# Reading a nanobody interface on a YhbY family protein

The surface in question is a patch of helices, loops and a little strand on a YhbY family RNA-binding protein from Thermosphaera aggregans, possibly one domain of it. A nanobody covers this patch with its loops CDR1, CDR2 and CDR3. Nothing here is measured: the structures are predictions, and each effect comes from comparing modelled interfaces.

Target sequence: MDEEVRGEDFRERLKERRRGKVDIRIGKKGVTESLLEEVRRRLEKQGVVKVKVLKSARAEPGFNREEFAEEVARAVGGVLREVKGYTFIIVKKDR

Starting nanobody: QVQLQESGGGLVQAGGSLRLSCAASGNTSLILKTGWYRQAPGKERELVAGIYADGDTDYADSVKGRFTISRDNAKNTVYLQMNSLKPEDTAVYYCAVKLLRPGGSTRGYDYWGQGTQVTVSS

Predicted structure:
Amino acid sequence: MDEEVRGEDFRERLKERRRGKVDIRIGKKGVTESLLEEVRRRLEKQGVVKVKVLKSARAEPGFNREEFAEEVARAVGGVLREVKGYTFIIVKKDR
Amino acid sequence: QVQLQESGGGLVQAGGSLRLSCAASGNTSLILKTGWYRQAPGKERELVAGIYADGDTDYADSVKGRFTISRDNAKNTVYLQMNSLKPEDTAVYYCAVKLLRPGGSTRGYDYWGQGTQVTVSS
């Protein structure tokens, strides 16, 4: 499958997430190994994943949404694409 | 929730080599970064080398080209290969880990080892 065809599929999936589609929510349990595995699976399968950090997960003083988003992206081997409010989009590194 | 065990320190002649090991146990799947720090008498603790969960590395300028940080995922162990050692490398070397969690700070490490002495004689 050539790069241009995959690029257009990726762009459409990215548009869906920018329009509001959220794939994963981080709640009271915080970051767990199973959550990171789920992020990795979605990245491999779709090339893009949108994560929302719920209020219950960000109650600690000093929460930094940009820093946290970058840390999650690193942990799953992806690239941080966008941070908007308490959501962020990670894409597969070949993108 | 993470325990760190350093090993590999000792006394070595200038120009020699040592390999430090940092074995991690406990809840290791959430480790974002493992770092080696050192502290010489009368000086502040300084970063020597770090390795992120994605494999990215960073190094202090004073050790670039001489030290290599690496990771053995099967053993949950991070290594610091120290070549071309100089008397100025004499210090207590500490392993530290930073966990991934909401509300975390980029300034802090969550767990530290007890340190291992490296002494480089001239």

Residues are numbered sequentially along each chain, without an antibody numbering scheme. Every mutation is in the nanobody, and each variant is compared with the working design, the best so far.

## First probes of CDR3, CDR1 and CDR2

What does Leu100Val do in CDR3? The starting nanobody cannot be placed reliably on the target, so Leu100 has no known partners. The variant is a better predicted binder and becomes the working design. Val100 rests against target Val31, Glu71 and Val72, suggesting that a compact, branched side chain fits this partly hydrophobic spot.

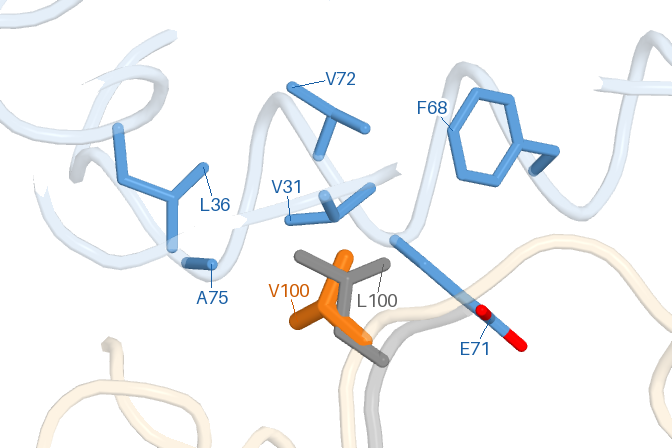
Leu100Val near target Val31, Glu71 and Val72, with the old side chain gray, the new one orange and target residues blue. Here and below, any dashes link polar atoms that lie close in one sampled model; the description keeps to bonds found in a majority of the models.

How about Asn27Phe, at a CDR1 residue that only grazes target Glu33? The model finds binding much less likely and no longer settles on a placement. A bulky ring may be unwelcome beside an acid, though so faint a contact hardly explains the loss.

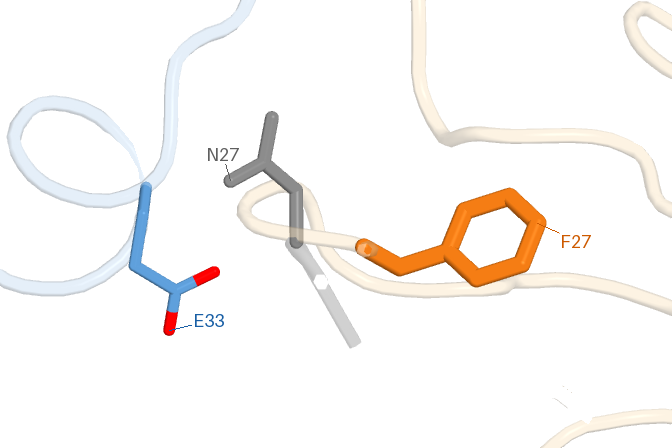
Asn27Phe beside target Glu33.

What follows from Tyr52Asn + Asp54Asn + Ser105Asp? In CDR2, Tyr52 and Asp54 lie against target Arg74, with Asp54 forming a salt bridge, while Ser105 in CDR3 hydrogen-bonds to target Glu67. The combination is predicted to diminish binding, and the docking becomes uncertain. Losing the salt bridge or putting an acid near Glu67 could each hurt, but the mutations cannot be judged separately.

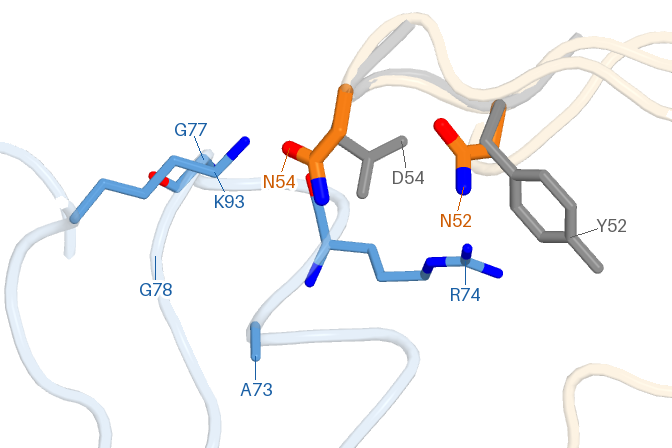
Tyr52Asn and Asp54Asn near target Arg74 and Lys93, with the variant overlaid on the earlier design's pose.

And Gly103Glu, where CDR3 brushes target Glu60, Gly62 and Phe63? This variant is a poorer predicted binder, with no dependable binding position. Repulsion from target Glu60 is one plausible cause.

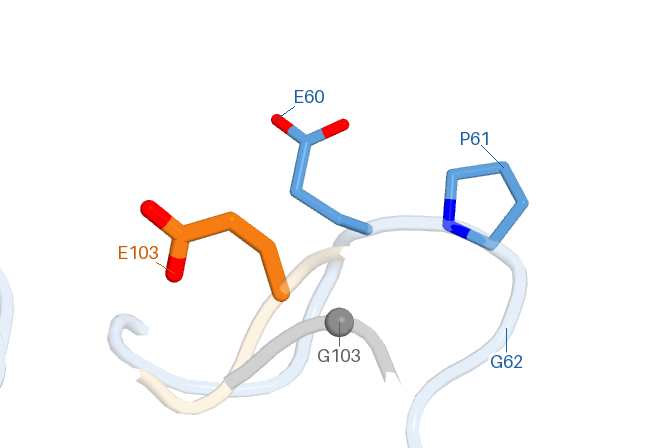
Gly103Glu near target Glu60, Pro61 and Gly62.

What happens with Ser29Ala + Ile31Val + Gly104Thr? In CDR1, Ser29 touches and hydrogen-bonds to target Glu33, and Ile31 has no consistent partner. In CDR3, Gly104 skims target Gly62 and Phe63. Together the mutations are predicted to boost binding, and all are carried forward.

Ala29 still touches Glu33, the nanobody's Val31 stays out of contact, and Thr104 leans on target Glu60 and Gly62. Nanobody Ser105 and the Gly103 backbone gain hydrogen bonds to target Asn64, and Leu32 reaches target Arg74, while Leu30 leaves Glu33. A better seated CDR3 may be responsible, but no single mutation can take the credit.

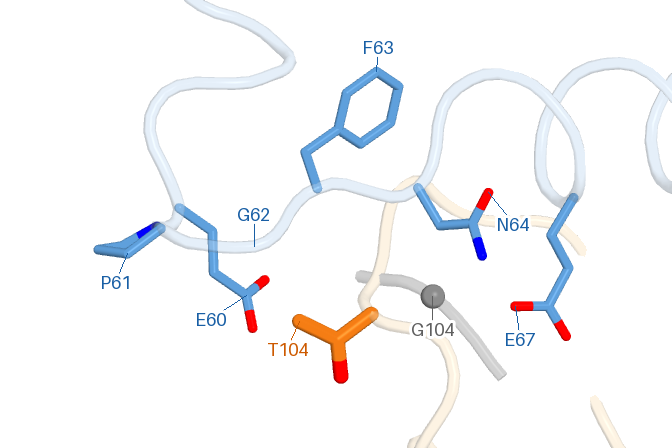
Gly104Thr beside the target stretch from Glu60 to Asn64.

## The helix bearing target Glu71 and Arg74

What is the effect of Val100Gly, given that valine sits against target Val31, Glu71 and Val72? Predicted binding drops sharply, and the model cannot place the nanobody with confidence. Removing the side chain probably leaves a gap where nonpolar surfaces met.

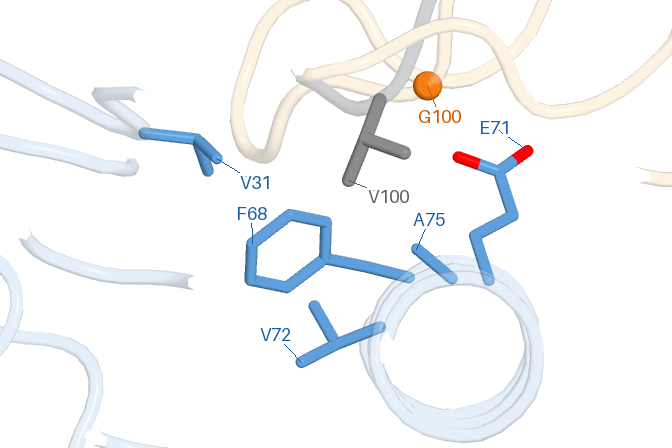
Val100Gly near target Val31, Glu71 and Val72, with the variant superimposed on the earlier design's pose.

How does Leu32Tyr fare, at a CDR1 position touching target Glu71 and Arg74? By the model, it is more likely to bind, so it joins the working design. Tyr32 keeps both partners, and its flat ring may cover their long side chains better. Elsewhere, nanobody Arg101 gains a hydrogen bond to Glu71 involving the backbone, while Lys98 loses its salt bridge to that residue.

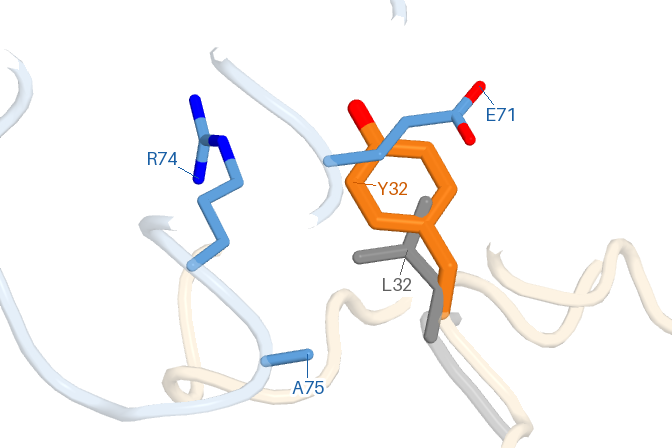
Leu32Tyr beside target Glu71, Arg74 and Ala75.

What about Asp54Glu, which lengthens the acid that touches and pairs with target Arg74? The result is a poorer predicted binder. Glu54 meets target Gly77 and gives up the salt bridge. Nanobody Tyr32 gains contact with target Ala75, but Ser105 loses its hydrogen bond to target Asn64. Reach appears to matter here as well as charge.

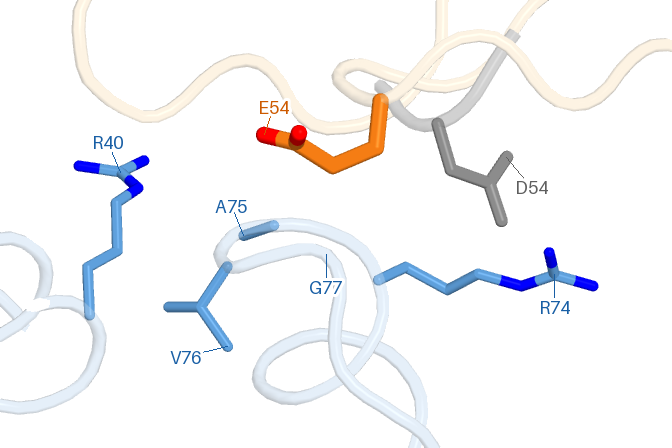
Asp54Glu near target Arg74 and Gly77.

What does Tyr32Phe change, taking the hydroxyl off the ring that lies on target Glu71 and Arg74? Predicted binding is about the same, and the working design keeps tyrosine. Phe32 holds on to Glu71 but not Arg74, which suggests that the ring matters more than the hydroxyl.

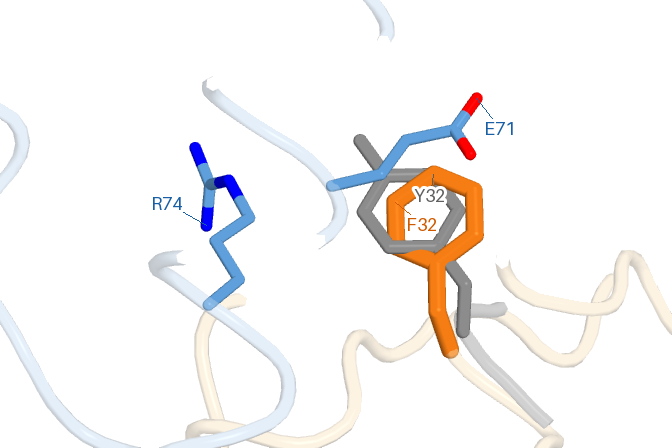
Tyr32Phe beside target Glu71 and Arg74.

Where does Val100Thr lead, with a similar shape offered to target Val31, Glu71 and Val72? The variant is far less likely to bind, by the model, and has no reliable placement. Threonine swaps a methyl group for a hydroxyl, which is probably costly to bury among the target's valines.

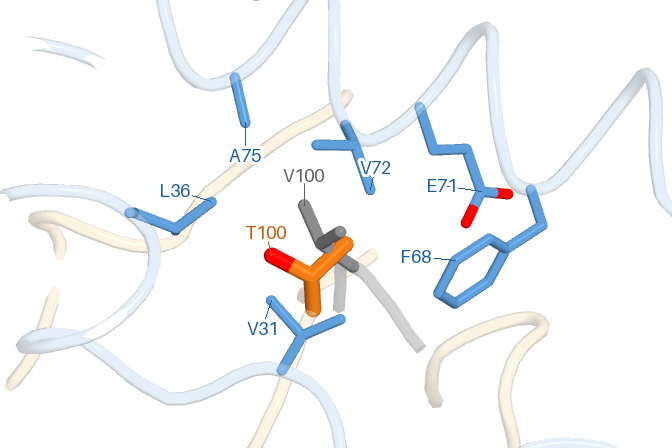
Val100Thr near target Val31, Phe68, Glu71 and Val72.

## The CDR3 tip and its surroundings

What comes of Thr104Asp, where threonine now rests on target Gly62? It is predicted to diminish binding. Asp104 keeps that contact, while nanobody Arg101 gains a salt bridge to target Glu60 and loses its backbone hydrogen bond with target Glu71. An extra charge near this acidic stretch may rearrange the loop unfavorably.

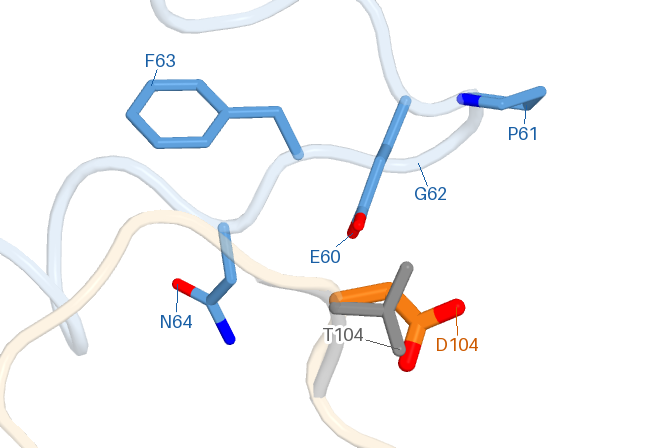
Thr104Asp beside the target stretch from Glu60 to Asn64.

And Gly103Met, at a glycine whose backbone hydrogen-bonds to the backbone of target Asn64? This makes a much poorer predicted binder. Met103 lies against target Glu60, and both Gly103's and Ser105's hydrogen bonds to Asn64 disappear. Nanobody Asp54 gains a salt bridge to target Lys93, but methionine seems to disturb the loop without finding a nonpolar home.

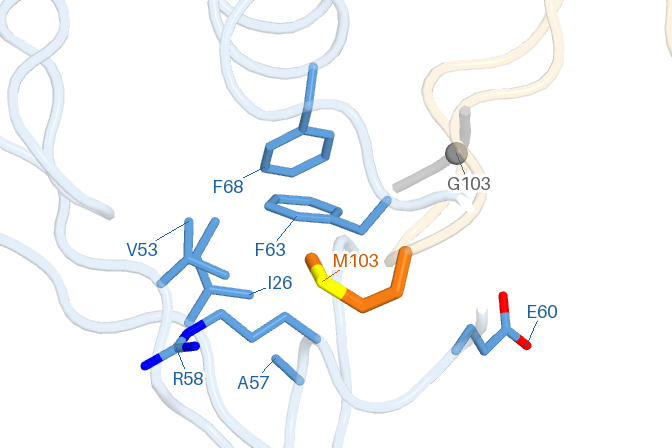
Gly103Met near target Glu60, Phe63 and Phe68, with the old binder overlaid on the new pose.

How does the model treat Ala29Leu + Tyr32Leu + Val100Trp? Ala29 touches target Glu33, Tyr32 covers target Glu71 and Arg74, and Val100 meets target Val31, Glu71 and Val72. The set is predicted to diminish binding greatly, leaving the docking unresolved. Tryptophan may be too large for valine's place, though either leucine could also be at fault.

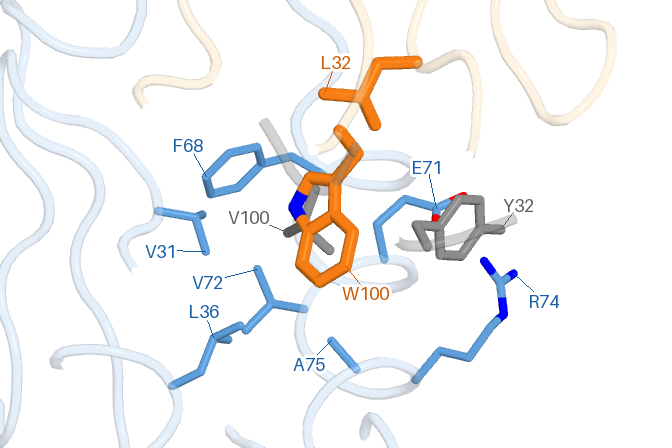
Val100Trp and Tyr32Leu near target Val31, Glu71, Val72 and Arg74.

What does Gly103Leu do to the same glycine, with its backbone bond to target Asn64? The variant is a far better predicted binder and becomes the working design. The nanobody shifts, and Leu103 nestles among target Gly30, Val53, Phe63 and Phe68. Nanobody Pro102 leaves those phenylalanines, Tyr32 and Ala53 reach target Ala75, and Asp54 lies less closely on target Arg74 while gaining a salt bridge to Lys93.

Burial in this hydrophobic pocket probably drives the gain. Since methionine did not settle there, leucine's branched shape seems to count along with its nonpolar character.

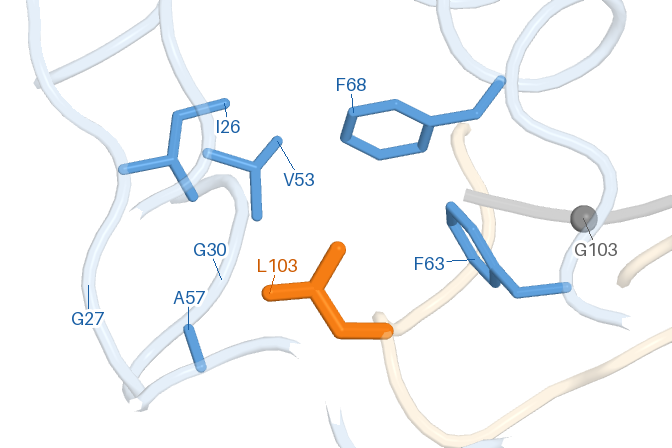
Gly103Leu among target Gly30, Val53, Phe63 and Phe68, with the old binder superimposed on the new pose.

## The basic patch and the neighboring helix face

What is the result of Asp56Glu + Thr104Ser + Thr106Asp? Asp56 in CDR2 forms salt bridges with target Arg74 and Lys93. In CDR3, Thr104 now only grazes target Glu60, and Thr106 rests on target Gly62. Binding becomes much less likely, by the model. Glu56 keeps Arg74 but loses Lys93, Ser104 still brushes Glu60, and Asp106 has no stable partner. Either lost contact could contribute.

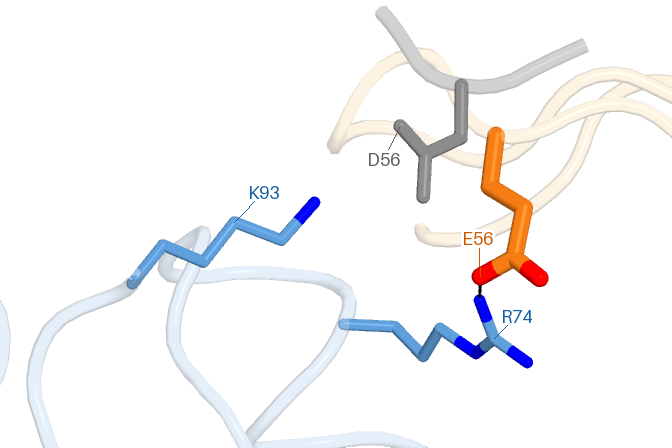
Asp56Glu beside target Arg74 and Lys93.

How about Tyr32Leu alone, now that the ring spans target Glu71, Arg74 and Ala75? It is predicted to diminish binding severely, and the model finds no convincing placement. Earlier designs docked with leucine here, so the shifted arrangement may depend more heavily on the ring.

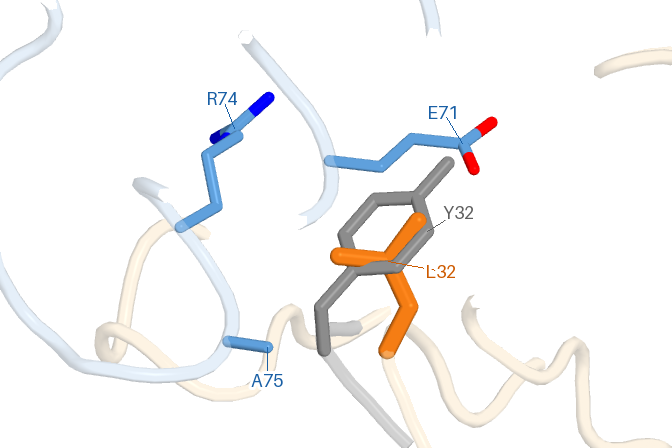
Tyr32Leu beside target Glu71, Arg74 and Ala75.

And Val100Glu, where valine now touches target Val31, Phe68, Glu71 and Val72? The variant is a far poorer predicted binder, with an uncertain position on the target. It would probably bury a negative charge among hydrophobic residues and beside another acid.

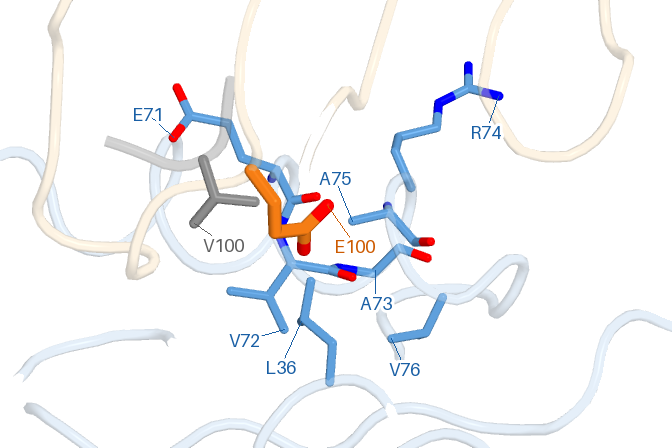
Val100Glu near target Glu71 and Val72, with the variant overlaid on the earlier design's pose.

## What this target wants from a binder

The best design overall carries Ser29Ala + Ile31Val + Leu32Tyr + Leu100Val + Gly103Leu + Gly104Thr. It is a far better predicted binder than the start, and its interface is modelled with confidence.

Final nanobody: QVQLQESGGGLVQAGGSLRLSCAASGNTALVYKTGWYRQAPGKERELVAGIYADGDTDYADSVKGRFTISRDNAKNTVYLQMNSLKPEDTAVYYCAVKLVRPLTSTRGYDYWGQGTQVTVSS

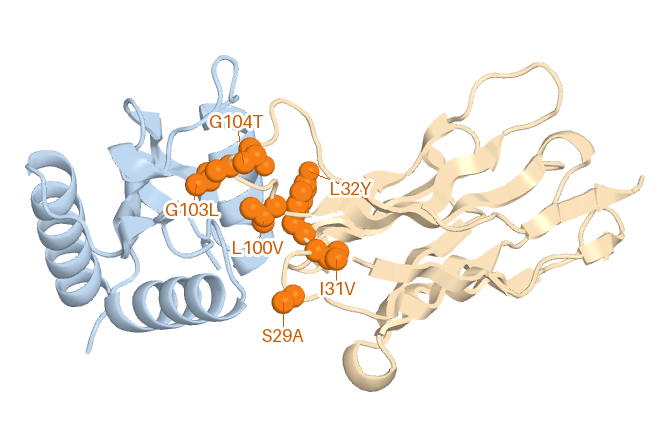
The final complex, with the target pale blue, the binder pale orange and side chains that differ from the start as orange spheres.

The predictions favor two well-fitted hydrophobic anchors in CDR3: valine at 100, against target Val31, Phe68, Glu71 and Val72, and leucine at 103, in the pocket of target Gly30, Val53, Phe63 and Phe68. In CDR1 they favor an aromatic ring at 32, lying along the target helix at Glu71, Arg74 and Ala75.

Complementary charges surround these anchors in the model. Nanobody Asp54 and Asp56 pair with target Arg74 and Lys93, although Asp56 was only changed alongside other residues. Nanobody Arg101 pairs with target Glu67 and Glu71, and Leu30 rests on target Val31, Thr32 and Leu36, but neither was mutated.

The predictions argue against glycine, larger side chains or polar ones at nanobody position 100, and against methionine at 103, leucine at 32, phenylalanine at 27 and a longer acid at 54. They also disfavor acids at 103 and 104, where CDR3 approaches an already acidic part of the target.